A binder at this site has to cover nonpolar side chains spread over helices and a neighboring strand, while accommodating the glutamates and lysines that lie among them. The target is an ABM domain-containing protein from Dictyostelium, and the binder is an antibody Fv. The structures and binding outcomes described here are all computed, not measured.

Target sequence: MSSTQQVNVLAIASCKPEFTQEFIEFFKTIVKESRKEKGMIKYDLNQDSVNPNVFYVCEEYKSMADFEFHKTTPHFLSMVKYVEGKVESLEIKLMKPIE

Starting Fv: VH: QVQLVQSGGEVKKPGASVKVSCKASGYGSQLYAISWVRQAPGQGLEWMGWISLLSGFTNYEQKFQGRVTMTTDTSTGTAYMELRSLTSDDTAVYYCARSFYGGIAVGEGDGDDVWGQGTTVTVSS VL: DIQLTQSPDSLAVSLGERATINCKSSQSVYDDPYGKDLLAWYQQKPGQPPKLLIYWASTRASGVPDRFSGSGSGTDFTLTISSLQAEDVAVYYCQQGNFDSSTFGGGTKVDIK

Computed backbone of the complex, before any changes:
């Protein structure tokens, strides 16, 4: 993949039901800090329309290097620590835009 | 808890290549990078590079640029390090280690520093 | 690349006495986003992988005894063992790292006098 090709990411998290409201409040901070990154095009938190404990993070990065840089940030570290023990499953899909 | 299990030791001749595997297990392991670090007998630690388990993105130490290739198999959570054109100077124990990023050392409470057991590579004629 | 120079190369210290190990970097290792110096210390015993002691220059890793402490900032860093124990005989390494690369110091061997 070209170092300048846009990278799209879909993260799918199922949190433990008792942490649903806490998850929303915590991730508002993650969204805010992630959107400040130079290489970030989009970082949006979405809740599943039916299952309130299921969340989708829709992300778009200018390059793969920018996605990997995102994973070096203090807000990413904070998110990694937060999901441990509170999230039942986590899937991450790396995608490329279709022209 | 994340665990790193490496492939067994190898004996190689000069000019050959070696490929060492490092299997990461445990919840959230795809969120971390794997650093490769080697240690020649009686010598210090030498950082070789890192690879993202999720994306396969790599950064190599300049000394190894052109001789090293790091890859991943995301379906098994396995990182690989291949070192080519071996000389006797490449005789070492090769470690994989979980790094938060790019070799940034972070020791979390329940996310302690994680190293593989090491893989001894001996290069001799 | 950032170079790390450790001193001394070896150190002999009596049981219960203070051991001091220095690490100097060729450039600042301070990371603005973290607000931290990205400098770590490791202990390595023969036949074992390294074990993290200190990260972010002064933060003790989980399970590490209180006698280990890190200090310093910018380019000059110190690992202190306040009261050396027999099990502290090892080689100690500093490490710095960022997104692009990482470097280890040359190591300091600590022995009982």
């Amino acid at each position: 993949m070209s170092s300048t090709q846009q990278v799209n990411v879909l993260a799918i998290a199922s949190c433990k039901p008792e942490f649903t409201q806490e998850f929303i409040e915590f991730f508002k901070t993650i969204v805010k800090e992630s959107r400040k990154e130079k290489g970030m095009i989009k970082y949006d938190l979405n809740q599943d329309s039916v299952n309130p404990n299921v969340f989708y993070v829709c992300e778009e990065y200018k390059s793969m290097a920018d996605f990997e840089f995102h994973k070096t940030t203090p807000h990413f570290l904070s998110m990694v620590k937060y999901v441990e023990g509170k999230v039942e499953s986590l899937e991450i899909k790396l995608m490329k835009p279709i022209e | 808890q994340v665990q790193l299990v490496q492939s067994g030791g190898e004996v190689k001749k000069p000019g050959a290549s070696v490929k060492v595997s490092c299997k990461a297990s445990g919840y959230g392991s795809q969120l971390y990078a794997i650093s490769w670090v080697r240690q020649a007998p009686g010598q210090g630690l030498e950082w070789m590079g890192w690879i993202s388990l999720l994306s396969g993105f790599t950064n190599y130490e300049q000394k190894f640029q052109g001789r090293v290739t790091m890859t991943t198999d995301t379906s098994t959570g396995t990182a690989y390090m291949e070192l080519r054109s071996l000389t006797s100077d490449d005789t070492a124990v090769y470690y994989c280690a979980r790094s938060f990023y790019g070799g940034i050392a972070v020791g979390e409470g329940d996310g302690d520093d994680v190293w593989g057991q090491g893989t001894t590579v001996t290069v001799s004629s | 690349d950032i170079q790390l120079t450790q001193s001394p190369d070896s150190l002999a210290v009596s049981l219960g006495e203070r051991a001091t190990i220095n690490c100097k970097s060729s450039q600042s290792v301070y990371d603005d986003p973290y607000g931290k110096d990205l400098l770590a210390w490791y202990q390595q015993k023969p036949g074992q992988p390294p074990k993290l002691l200190i990260y972010w220059a002064s933060t003790r890793a989980s399970g590490v005894p209180d006698r280990f402490s890190g200090s310093g900032s910018g380019t000059d860093f110190t690992l202190t063992i306040s009261s050396l124990q027999a099990e502290d005989v090892a080689v100690y390494y500093c490490q710095q790292g960022n997104f692009d690369s990482s470097t280890f110091g040359g190591g300091t061997k600590v022995d009982i006098k």

Numbering is sequential along each chain, and antibody residues are labeled heavy or light. Each variant is made from, and compared with, the best design so far, called the parent sequence.

The first variant combines heavy Leu31Arg in CDR-H1 with heavy Phe57Pro in CDR-H2. The leucine rests against target Phe76, Val80 and Leu90, and the phenylalanine against target Met64, Ala65 and Glu68. The predicted loss is large, and the complex cannot be modelled reliably. A charge in one nonpolar patch and the removal of a ring from another are both plausible causes.

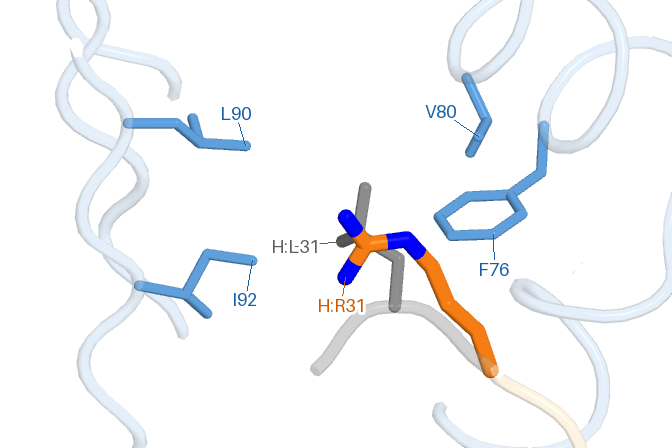
Heavy Leu31Arg beside target Phe76, Val80, Leu90 and Ile92, with the old side chain gray, the new one orange and target residues blue. In every panel, a dashed line is a polar contact in that particular model; only those that persist from model to model count as bonds in the text.

Heavy Ala105Gly and Gly109Asp both fall in CDR-H3, where the alanine has no stable contact and the glycine only grazes target Lys81. This variant ranks worse. The aspartate forms no salt bridge with that lysine, and heavy Leu31 loses target Leu90. Contacts at the mutated positions do not explain the result.

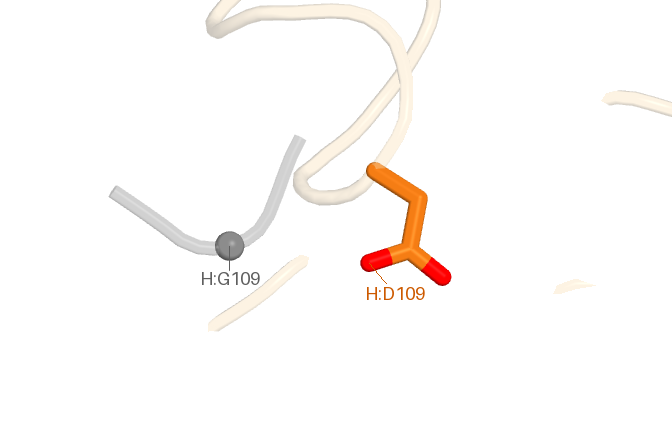
Heavy Gly109Asp, with the old binder superimposed on the new pose and no target residue near enough to draw.

Heavy Tyr27Ser, Leu54Phe and Tyr101Val come together. Heavy Tyr27 brushes target residues 87 to 90, heavy Leu54 sits against target Phe67, Ile92 and Leu94, and heavy Tyr101 meets target Thr72. Predicted affinity is lower. The serine makes no lasting contact, the phenylalanine misses Ile92, and the valine keeps Thr72. Heavy Leu31 also loses packing, and heavy Ser52 its hydrogen bond to target Lys71. The bulkier ring may displace its neighbors, though its effect is not isolated.

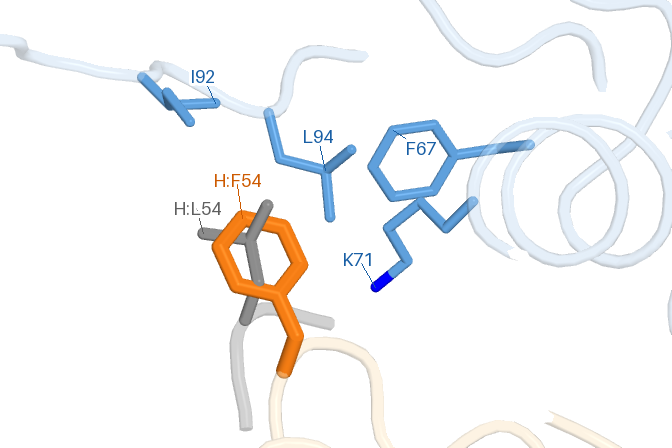
Heavy Leu54Phe among target Phe67, Lys71, Ile92 and Leu94.

Heavy Phe57Met alone replaces the ring lying over target Met64, Ala65 and Glu68. The result is a predicted loss. Methionine reaches the same residues, and heavy Tyr27 even gains target Ser89, so a flat, rigid ring probably fits this helix surface better than a flexible chain.

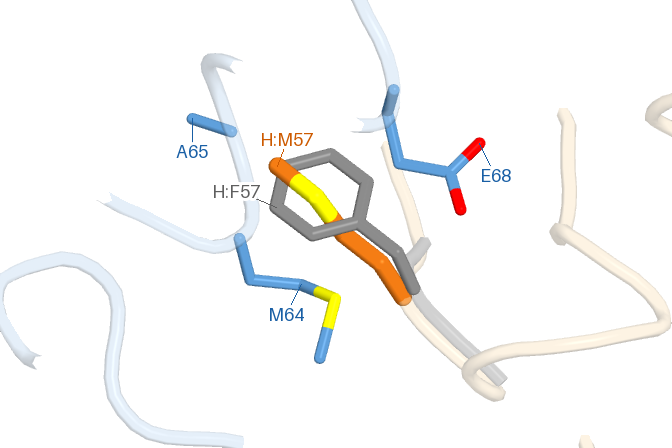
Heavy Phe57Met against target Met64, Ala65 and Glu68.

Heavy Phe100Trp enlarges a CDR-H3 ring that touches target Thr72 and Leu77. It ranks about the same and is not kept. Tryptophan holds Leu77 and exchanges Thr72 for target Phe76 and Val80, apparently an even trade.

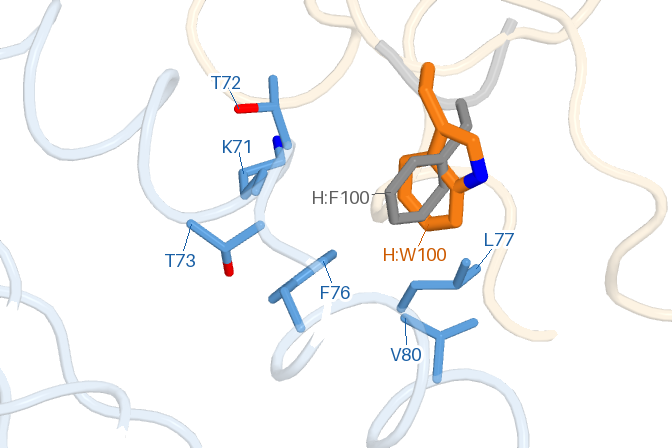
Heavy Phe100Trp with surrounding target residues, including Thr72, Phe76, Leu77 and Val80.

Another variant joins heavy Phe100Leu and Ala105Gly with light Pro33Leu in CDR-L1. The phenylalanine contacts target Thr72 and Leu77, the alanine nothing consistently, and the proline target Pro74. Predicted affinity is higher, and all three mutations enter the parent sequence. Heavy Leu100 keeps only Leu77, while light Leu33 spans Pro74 and target Phe69. Elsewhere, heavy Tyr101 reaches Leu77 and heavy Asp110 forms a salt bridge with target Lys81. The added cover on Phe69 may help, but no single mutation can be credited.

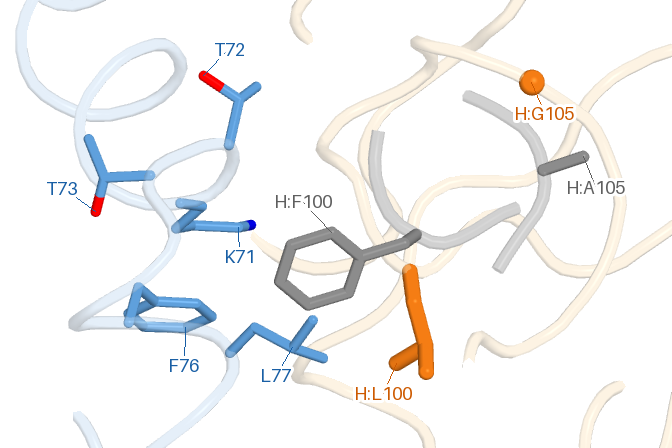
Heavy Phe100Leu and Ala105Gly, shown with target Lys71, Thr72, Thr73, Phe76 and Leu77.

Heavy Tyr101Glu puts an acid in place of the CDR-H3 ring now leaning on target Leu77. The variant ranks worse. Glutamate leaves Leu77 and only skims target Thr72. Its charge may be costly to desolvate, or repelled by nearby target Glu68.

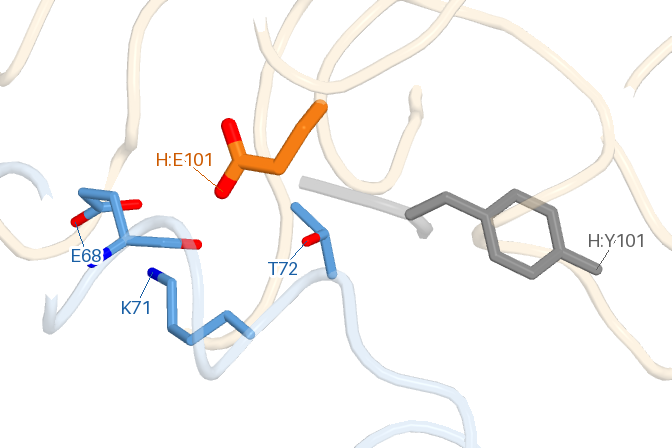
Heavy Tyr101Glu near target Glu68, Lys71 and Thr72, with the old binder superimposed on the new pose.

Next are heavy Tyr27Phe, heavy Tyr101Phe and, in CDR-L3, light Phe99Met. The old residues respectively graze target Val87, touch target Leu77, and cover target Glu68 and Phe69. Predicted affinity is essentially unchanged, so the parent sequence stays. Heavy Phe27 settles onto target Val83, Val87 and Leu90, heavy Phe101 shifts to target Thr72, and light Met99 keeps both partners. Heavy Leu31 gains target Phe76, but the salt bridge to target Lys81 disappears, so gains and losses may cancel.

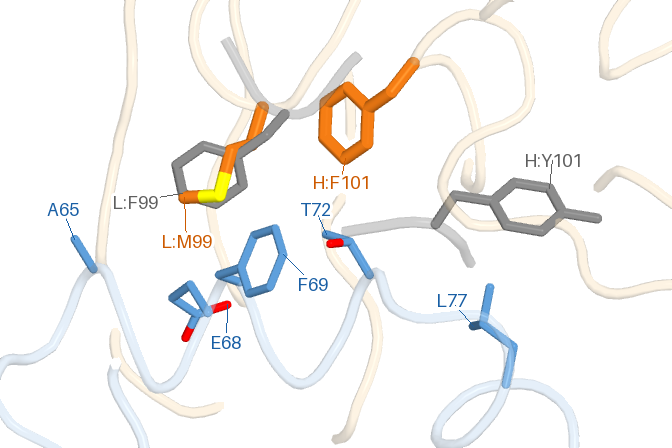
Light Phe99Met and heavy Tyr101Phe with target Ala65, Glu68, Phe69, Thr72 and Leu77.

Heavy Phe57Arg and Asp110Tyr replace the ring on target Met64, Ala65 and Glu68 and the acid paired with target Lys81. The variant ranks far worse and yields no trustworthy model of the complex. Giving up either the aromatic packing or the charge pair could contribute.

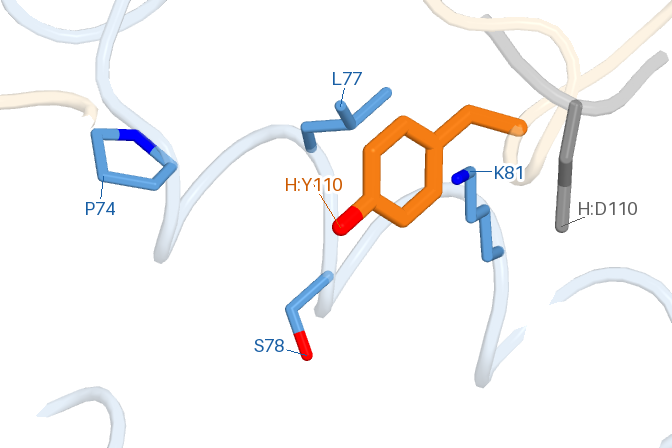
Heavy Asp110Tyr, superimposed on the earlier design's pose, near target Pro74, Leu77, Ser78 and Lys81.

In CDR-H1, heavy Tyr27Ile accompanies heavy Leu31Glu. The tyrosine brushes target Val87, and the leucine rests on target Val80. A large predicted loss follows. Isoleucine finds no stable partner, glutamate only skirts target Lys71, Leu90 and Ile92, and the salt bridge to target Lys81 is lost. As with arginine, charge at heavy position 31 seems ill suited to the nonpolar patch, although neither substitution is tested alone.

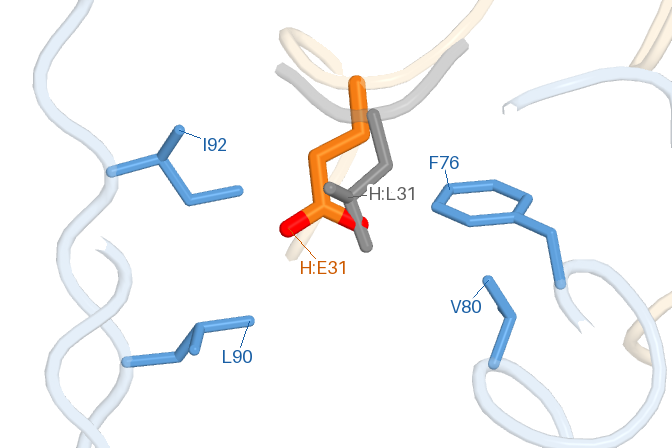
Heavy Leu31Glu beside target Phe76, Val80, Leu90 and Ile92.

Heavy Gly28Leu adds a side chain at a CDR-H1 position with no regular target contact. This brings a predicted gain and is carried forward. The leucine lies against target Val83 and Leu90, heavy Tyr27 hydrogen-bonds to the backbone of target Val87, and heavy Leu31 gains target Phe76, though heavy Tyr101 leaves target Leu77. Burying more nonpolar surface at the edge of the site is the likely benefit.

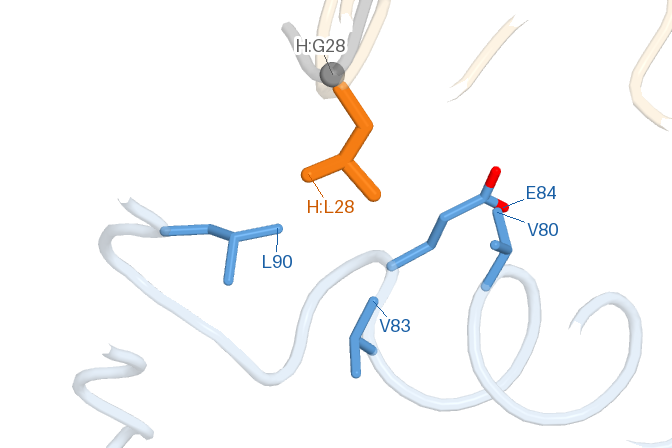
Heavy Gly28Leu with target Val80, Val83, Glu84 and Leu90.

Heavy Asp113Val removes a CDR-H3 charge that has no consistent partner on the target. The ranking hardly moves, and the mutation is dropped. Valine makes no lasting contact either, which probably explains the indifference, even though heavy Leu28 slips off target Leu90.

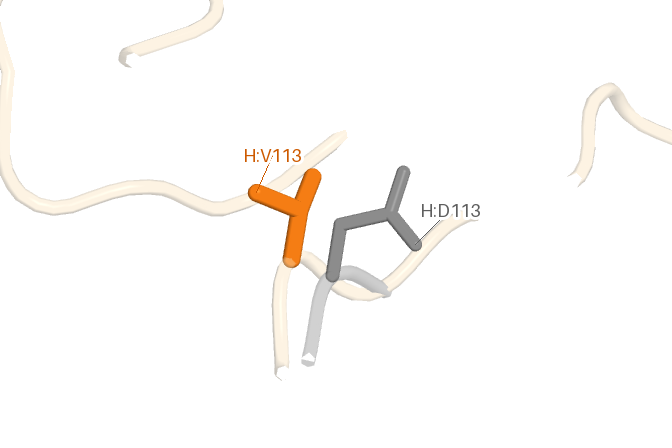
Heavy Asp113Val, with no target residue near enough to draw.

Heavy Tyr101Gly is paired with light Asp100Tyr in CDR-L3. The old tyrosine now rests on target Thr72, while the aspartate has no stable contact. The pair ranks better and joins the parent sequence. Glycine scarcely reaches Thr72 and the new tyrosine does not engage the target steadily, so the contacts leave this result unexplained.

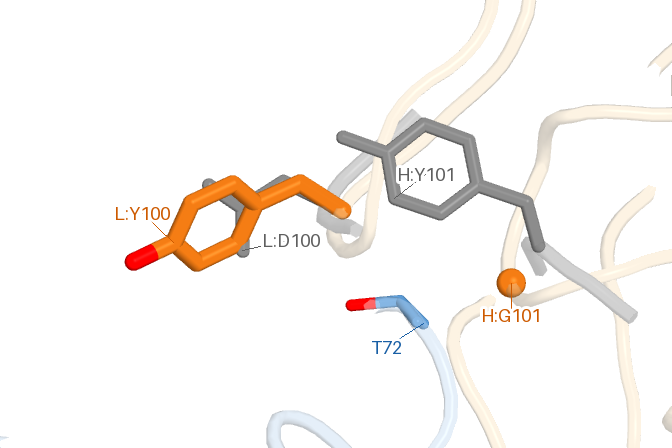
Heavy Tyr101Gly and light Asp100Tyr, shown with target Thr72.

Light Phe99Val shrinks a side chain covering target Ala65, Glu68, Phe69 and Thr72. Predicted affinity is far lower. Valine retains only Phe69. Since the longer methionine is tolerated in an earlier combination, reach across the helix may matter more here than aromaticity.

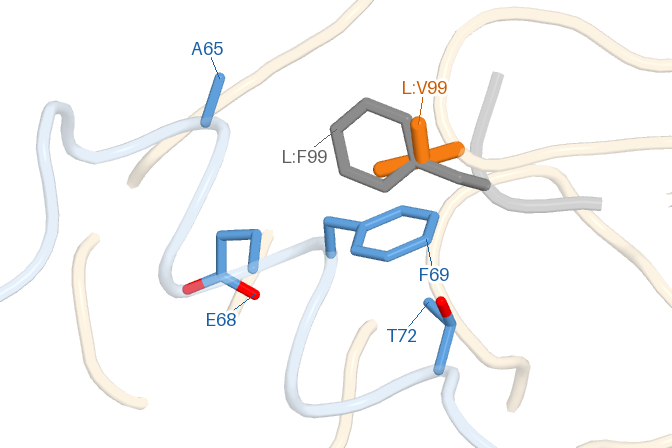
Light Phe99Val against target Ala65, Glu68, Phe69 and Thr72.

Heavy Tyr27Ile and Leu28Glu change a tyrosine that grazes target Val87 and Leu90 and a leucine now lying on target Val83 and Glu84. The outcome is a predicted loss. Isoleucine only brushes Leu90 and glutamate only Glu84, although heavy Gln30 picks up target Ile92. Lost nonpolar packing and repulsion between the glutamates are likely causes, but the isoleucine may contribute too.

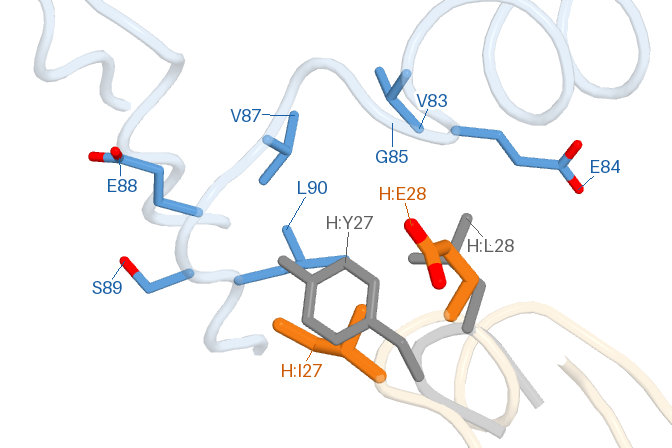
Heavy Tyr27Ile and Leu28Glu along the target stretch that includes Val83, Glu84, Val87 and Leu90.

The best design overall carries heavy Gly28Leu, Phe100Leu, Tyr101Gly and Ala105Gly with light Pro33Leu and Asp100Tyr. It ranks far better than the starting Fv, and its interface is predicted with confidence.

Final Fv: VH: QVQLVQSGGEVKKPGASVKVSCKASGYLSQLYAISWVRQAPGQGLEWMGWISLLSGFTNYEQKFQGRVTMTTDTSTGTAYMELRSLTSDDTAVYYCARSLGGGIGVGEGDGDDVWGQGTTVTVSS VL: DIQLTQSPDSLAVSLGERATINCKSSQSVYDDLYGKDLLAWYQQKPGQPPKLLIYWASTRASGVPDRFSGSGSGTDFTLTISSLQAEDVAVYYCQQGNFYSSTFGGGTKVDIK

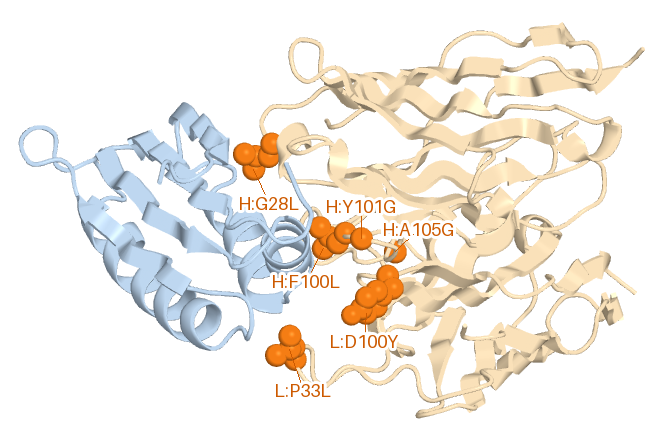
The whole final complex, with the target pale blue, the binder pale orange and side chains that differ from the start as orange spheres.

The predictions favor broad nonpolar coverage of this target. The clearest cases are an aromatic ring at heavy 57 over target Met64, Ala65 and Glu68, a large hydrophobic side chain at light 99 reaching from target Ala65 to Thr72, and leucine at heavy 28 against target Val83. With less direct evidence, leucine also suits heavy 31 by target Phe76, heavy 54 by target Phe67, Ile92 and Leu94, heavy 100 by target Leu77, and light 33 by target Phe69 and Pro74.

The modelled hydrogen bonds come from residues that are never varied: heavy Ser52 and Ser55 to target Glu68, heavy Ser52 to target Lys71, and light Tyr34 to the backbone of target Thr72. The salt bridge to target Lys81 is absent from the final model and appears dispensable, as does a side chain at heavy 101. The predictions disfavor glutamate at heavy 101, a short side chain at light 99 and loss of the ring at heavy 57, and, judging from combined mutations, charge at heavy 28 or 31.